# Fitting a helical minibinder to a bacterial prolyl isomerase

A surface that mixes oily side chains with charges poses a chemical problem: a binder must cover the nonpolar parts without stranding polar groups away from water. The target here, a bacterial peptidyl-prolyl cis-trans isomerase, presented aromatic residues alongside arginines, aspartates and glycine-containing loops.

Target sequence: MLKTITAAAVLLFASQAVAADLKIEDLEVGTGATATPGSTVTVDYTGWLEDGTKFDSSLDRNDPFTFQLGAGRVIKGWDQGIEGMKEGGVRKLTIPPEMAYGNRAVGGGLIPANSTLIFEVELHDVDK

Starting binder: MTEEEKEIWLEIQRKEYRLDMLSDFLDNSETKEERLEVLRQMRETADALIKLIDEFIRREEQQ

Computed backbone of the complex, before any changes:
């Protein structure tokens, strides 16, 4: 076995170490109940691609979204990024593809494969 | 495509995304009332999608 094979394996390992992290920015810190795993939460949200294309908003439907936090009912970036919010809070979430839809395109290609998603999420209610 | 057609196409894709999300909500519905509400929203979304598609076809046929 040639020693050059070992060097190639090291380079491949290094190239796999880089992954984008979930970015959580509190735009407003709430004062009410804290969202914890298992809570039923009600939010308004808007989602964009990195290029600014809006792909969804509950505000456009006037239809706040209710779901159980930490139950895998939503993308991983939401389950992790909404945890710890307080009622009345607003967060901006920058979600890498591996915590969103991964290499799958959705919405007829509206969200391309390997897209980073940006959400603003306002937490209205926490009901345990 | 014209700028108007691009806007209509984007709305079509948003309705497709909404239907994808509603399909997941339907699969996760636990009560009859939840299921019926999701189905009503799917119907409203589908009606809007049909109108958008009809408008897109109409504009394409006029070129």
């Amino acid at each position: 076995m040639l020693k050059t094979i070992t060097a190639a394996a090291v380079l491949l390992f290094a190239s796999q170490a880089v992954a984008a992290d979930l970015k959580i920015e509190d735009l407003e810190v709430g004062t009410g109940a804290t969202a914890t795993p298992g809570s039923t939460v009600t939010v308004d949200y808007t989602g964009w691609l990195e290029d600014g294309t809006k792909f969804d908003s509950s505000l456009d439907r006037n239809d706040p979204f209710t779901f159980q936090l930490g139950a895998g009912r939503v993308i991983k970036g939401w389950d992790q990024g909404i945890e710890g919010m307080k009622e009345g809070g607003v967060r901006k979430l920058t979600i890498p593809p591996e915590m969103a839809y991964g290499n799958r395109a959705v919405g007829g290609g509206l969200i391309p494969a390997n897209s980073t998603l940006i959400f603003e999420v306002e937490l209205h209610d926490v009901d345990k | 495509m014209t700028e108007e057609e691009k806007e209509i196409w984007l709305e079509i894709q948003r309705k497709e995304y909404r239907l994808d999300m509603l399909s997941d909500f339907l699969d996760n519905s636990e009560t009859k009332e939840e299921r019926l509400e999701v189905l009503r929203q799917m119907r409203e979304t589908a009606d809007a999608l049909i109108k958008l598609i009809d408008e897109f076809i109409r504009r394409e046929e006029q070129q």

All structures were computed, and every verdict on binding came from those models rather than from measurement. Each step altered the parent, the best design up to that point.

## Step 1: Y to V at position 17

Binder Y17, in the first helix, lay against target F55, D56, Y101, V106 and I111 and hydrogen-bonded to Y101. Valine was predicted to bind far better, and this design became the parent. V17 gave up D56 and Y101 but added G107 and L110. Binder L10, D20 and M21 gained contacts with target L110, V106 and F65, respectively, although binder Q13 lost a hydrogen bond. The smaller side chain probably let the helix settle closer.

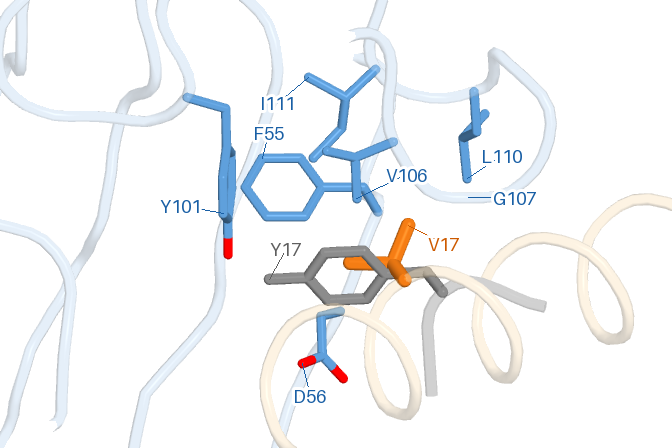
Y to V at position 17, with the old side chain gray, the new one orange, and target residues including F55, Y101, V106 and L110 blue. Throughout, dashed lines are the polar contacts of just the one model drawn; the text goes by what most predictions agree on, which may be fewer bonds.

## Step 2: Q to Y at position 13, N to H at 28

Binder Q13 touched target L110, while N28 hydrogen-bonded to the backbone of target G72 and to R73. The pair caused a large predicted loss and was discarded. No reliable binding arrangement emerged, so neither substitution could be singled out.

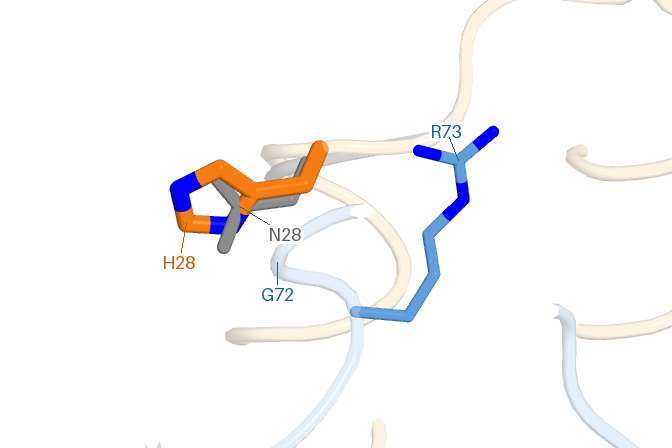
N to H at position 28, beside target G72 and R73.

## Step 3: Q to I at position 13, M to Y at 21, D to R at 24

Binder Q13 and M21 rested on target L110 and F65, respectively, and D24 formed a salt bridge with target R104. The variant was predicted to bind much worse, leaving the parent unchanged. Its placement was uncertain, but putting arginine opposite R104 plausibly turned attraction into repulsion.

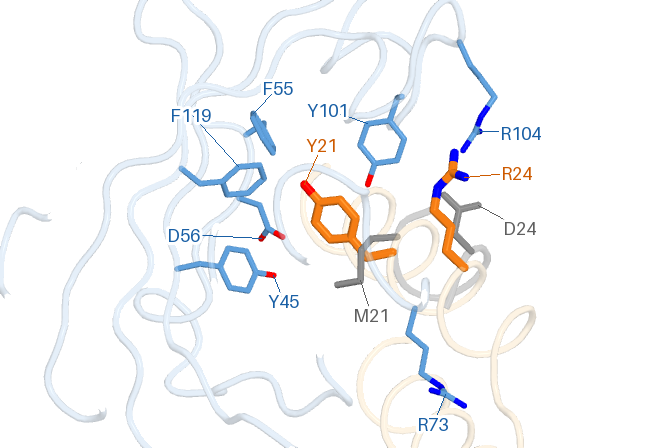
M to Y at position 21 and D to R at 24, with target Y45, F55, Y101 and R104.

## Step 4: D to E at position 20

Binder D20 touched target V106 and hydrogen-bonded to the G107 backbone. Glutamate was predicted to destabilize the complex and was rejected. E20 reached target R104 but lost the hydrogen bond, and binder V17 lost contact with G107. The new salt bridge apparently did not repay a looser fit against this loop.

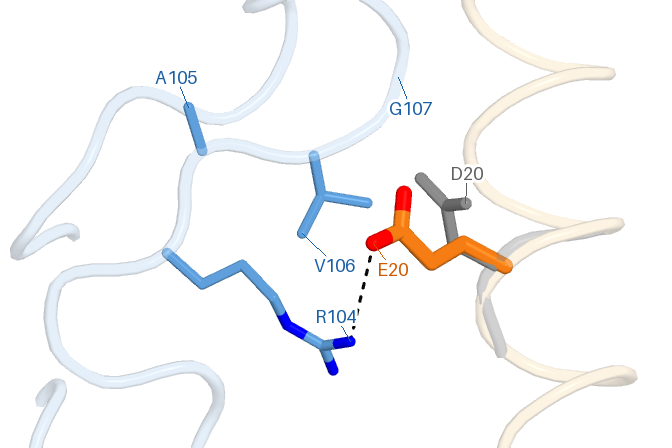
D to E at position 20, beside target R104, V106 and G107.

## Step 5: F to T at position 25

Binder F25 lay against target F65, F67 and R73. Threonine brought a large predicted loss, so phenylalanine stayed. T25 hydrogen-bonded to the R73 backbone but reached neither target phenylalanine, suggesting that covering this aromatic patch was worth more than the added bond.

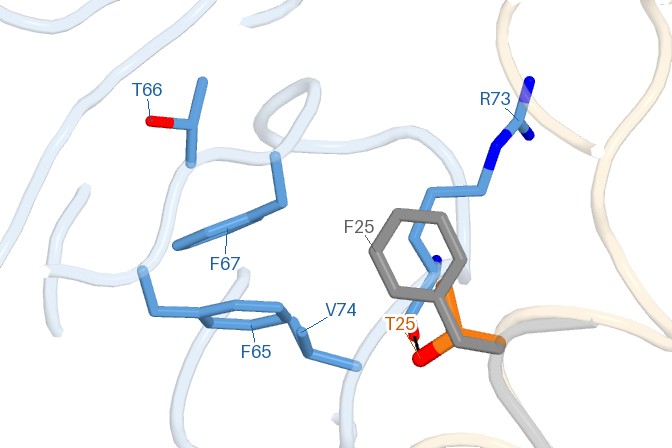
F to T at position 25, near target F65, F67 and R73.

## Step 6: L to M at position 10, M to Q at 21

Binder L10 contacted target L110, and M21 contacted F65. The variant was predicted to bind worse and was dropped. M10 retained its partner, whereas Q21 left F65 and only grazed target Y45, D56 and Y101. That lost nonpolar contact was a likely cause, though it was not tested separately.

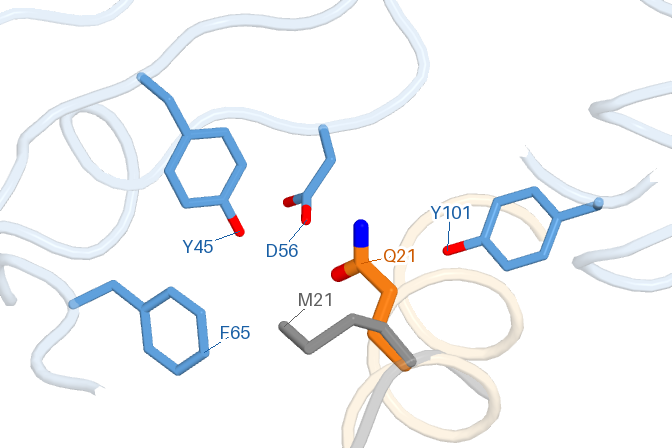
M to Q at position 21, with target Y45, D56, F65 and Y101.

## Step 7: L to E at position 10

Binder L10 again started against target L110. Glutamate was predicted to destabilize the complex greatly, and the parent stood. E10 found no lasting partner, probably because a carboxylate prefers water to a leucine surface.

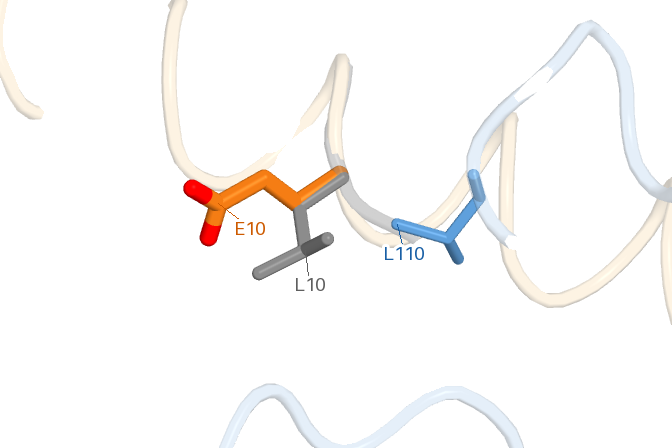
L to E at position 10, near target L110.

## Step 8: K to R at position 15, R to E at 18, D to E at 24

Binder K15 brushed target R61. R18 lay against that same positive residue while pairing with target D63, and D24 paired with R104. A large predicted loss ruled out the combination. The model could not place the binder confidently, leaving the cause unresolved.

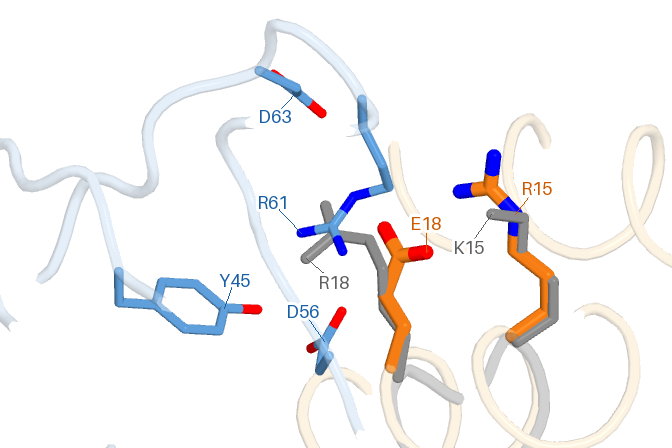
R to E at position 18 and K to R at 15, with target D56, R61 and D63.

## Step 9: Q to R at position 13, E to Q at 16

Binder Q13 touched target L110, while E16 lay on G107 and hydrogen-bonded to the G108 backbone. Together the substitutions were predicted to stabilize the complex, and both entered the parent. R13 contacted G108 as well as L110, while Q16 kept G107 without the hydrogen bond. Arginine's long chain may have covered the loop better, but the credit could not be divided.

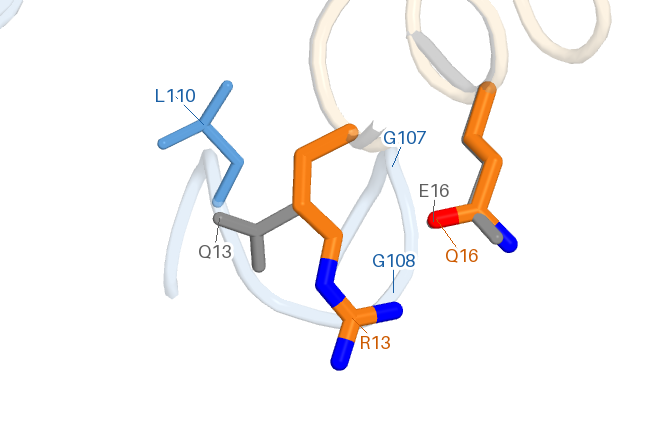
Q to R at position 13 and E to Q at 16, beside target G107, G108 and L110.

## Step 10: D to E at position 20, F to Y at 25, E to R at 30

Binder D20 contacted target V106 and G107, F25 covered F65, F67 and R73, and E30, in the binder's loop, paired with R73. The result was a predicted loss, and none was retained. E20 added a salt bridge to R104 and Y25 added V74, but binder V17 lost G107, and R30 now faced the like charge of R73. That repulsion probably contributed.

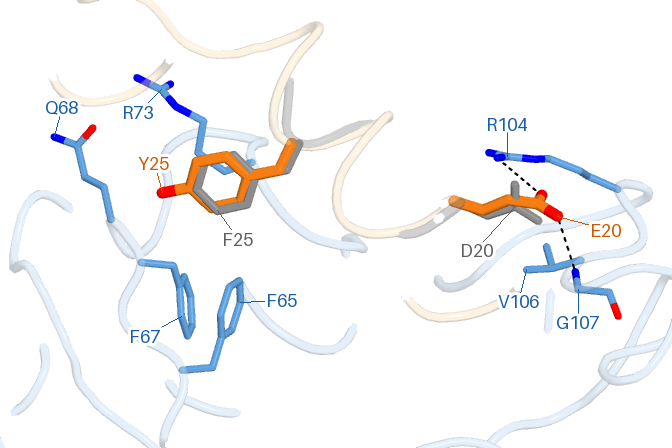
F to Y at position 25 and D to E at 20, with target F65, F67, R73, R104 and G107.

## Step 11: R to Y at positions 13 and 14

Binder R13 touched target G108 and L110. R14 lay along target K54 and F55, hydrogen-bonding to the K54 backbone. The double tyrosine was predicted to bind far worse and was set aside. No dependable complex was obtained; rigid rings may have fitted poorly where flexible chains had lain.

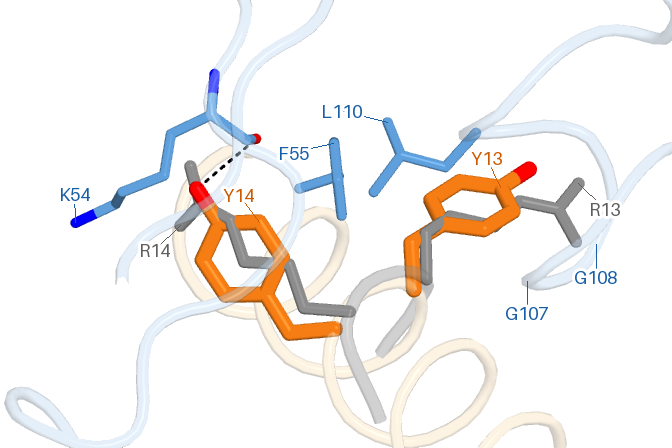
R to Y at positions 13 and 14, with target K54, F55, G108 and L110.

## Step 12: R to D at position 13, V to M at 17

Binder R13 covered target G108 and L110, and V17 nestled among F55, V106, G107, L110 and I111. The predicted loss was large, so the parent remained. Without a trustworthy model, crowding by methionine and poor coverage by aspartate were both only possibilities.

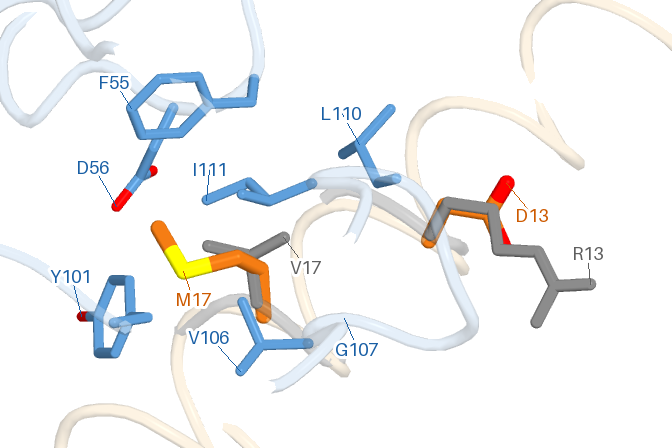
V to M at position 17 and R to D at 13, with target F55, V106, L110 and I111.

## Step 13: F to W at position 25, E to F at 34

Binder F25 contacted target F65, F67 and R73, and E34, in the second helix, paired with R73. These substitutions were predicted to destabilize the complex severely and were abandoned. W25 touched F65 and V74, while F34 took over F25's former partners. Binder R18 and M21 gained target Y45, with M21 leaving F65. The extra bulk may have shifted the helix, and the E34 salt bridge was gone.

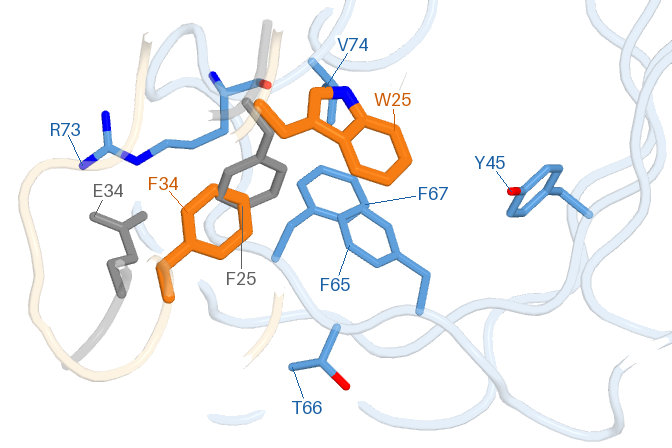
F to W at position 25 and E to F at 34, with target F65, F67, R73 and V74.

## Step 14: V to L at position 17, N to Q at 28, Q to I at 41

Binder V17 occupied the patch around target V106 and I111, N28 bonded to G72 and R73, and Q41, in the second helix, skimmed F65. The variant was predicted to bind much worse and was not kept. Its docking was uncertain, though lengthening two well-placed side chains might have spoiled their fit.

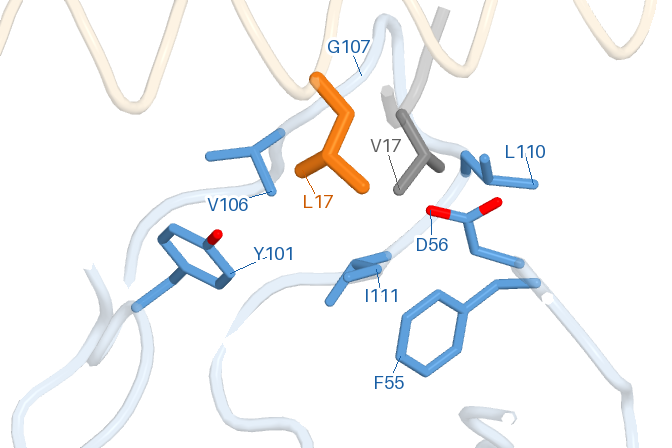
V to L at position 17, among target F55, V106, L110 and I111.

## Step 15: R to L at position 14

Binder R14 lay on target K54 and F55 and bonded to the K54 backbone. Leucine alone produced a large predicted loss, so arginine remained. No convincing complex emerged. Like tyrosine earlier, leucine lacked arginine's flexible reach and guanidinium group, which this backbone contact probably needed.

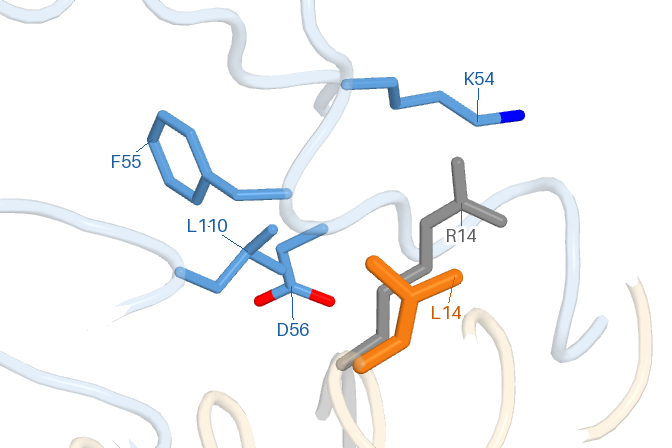
R to L at position 14, beside target K54 and F55.

## Step 16: Q to T at position 16, D to Q at 24

Binder Q16 touched target G107, and D24 paired with R104. The variant was predicted to bind far worse and was rejected. The binder's position was again unresolved. Neutralizing D24 removed a charge pairing, but threonine's weaker helix preference might also have mattered.

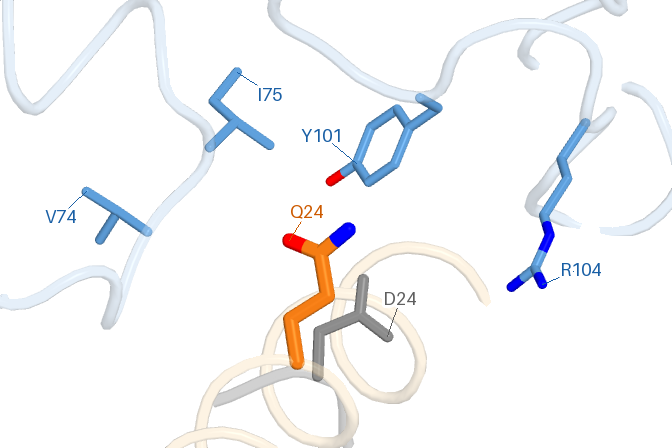
D to Q at position 24, near target Y101 and R104.

## Step 17: R to Y at position 18, D to E at 20, Q to K at 41

Binder R18 paired with target D63 but sat against positive R61. D20 contacted V106 and G107, and Q41 skimmed F65. The combination gave a predicted gain and became the parent. Y18 lay on D56 and R61 without charge repulsion, while K41 took over the D63 salt bridge and rested on F65. E20 added R104 and kept its G107 hydrogen bond. Binder F25 gained target V74, and V17 lost G107. Because E20 alone had been unfavorable, the benefit probably depended on Y18, K41 or both.

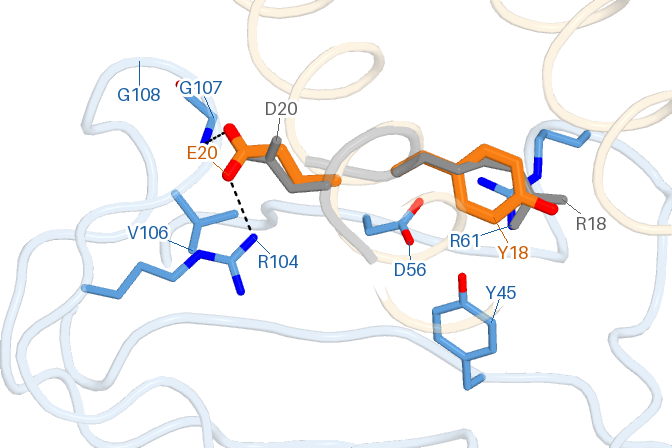
R to Y at position 18 and D to E at 20, with target D56, R61, R104 and G107.

## The resulting design

The best design carried V17, R13, Q16, Y18, E20 and K41, from steps 1, 9 and 17. It was predicted to bind far better than the starting binder, with a confidently modelled interface.

Final binder: MTEEEKEIWLEIRRKQVYLEMLSDFLDNSETKEERLEVLRKMRETADALIKLIDEFIRREEQQ

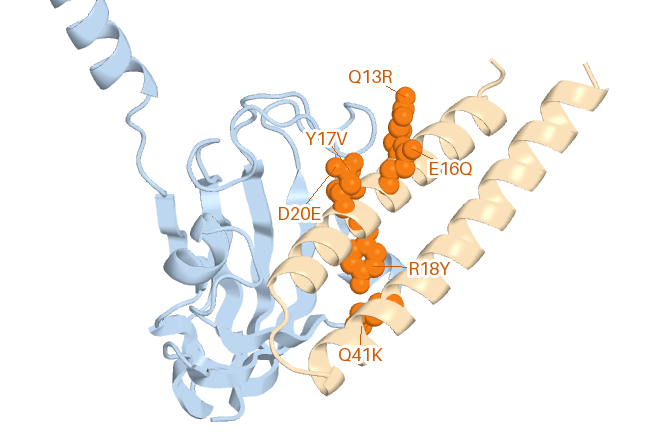
The final complex, with the target pale blue, the binder pale orange and side chains differing from the start as orange spheres.

## What this target asks of a binder

The predictions favored a nonpolar stripe along the binder's first helix: leucine at 10 against target L110, compact valine at 17 against V106, L110 and I111, methionine at 21 on F65, and phenylalanine at 25 over F65 and F67. Arginine at 14 supplied a hydrogen bond to the target's K54 backbone. Single substitutions supported the choices at 10, 14, 17 and 25.

Less directly, the models favored acidic binder residues at 24, facing target R104, and at 30 and 34, facing R73, with asparagine at 28 bonding to G72. Arginine at 13 with glutamine at 16, and tyrosine at 18 with glutamate at 20 and lysine at 41, were supported only as groups.

The predictions argued against bulk at 17, polar replacements in the nonpolar stripe, new positive charges opposite target arginines, and trading a close fit for an extra polar bond.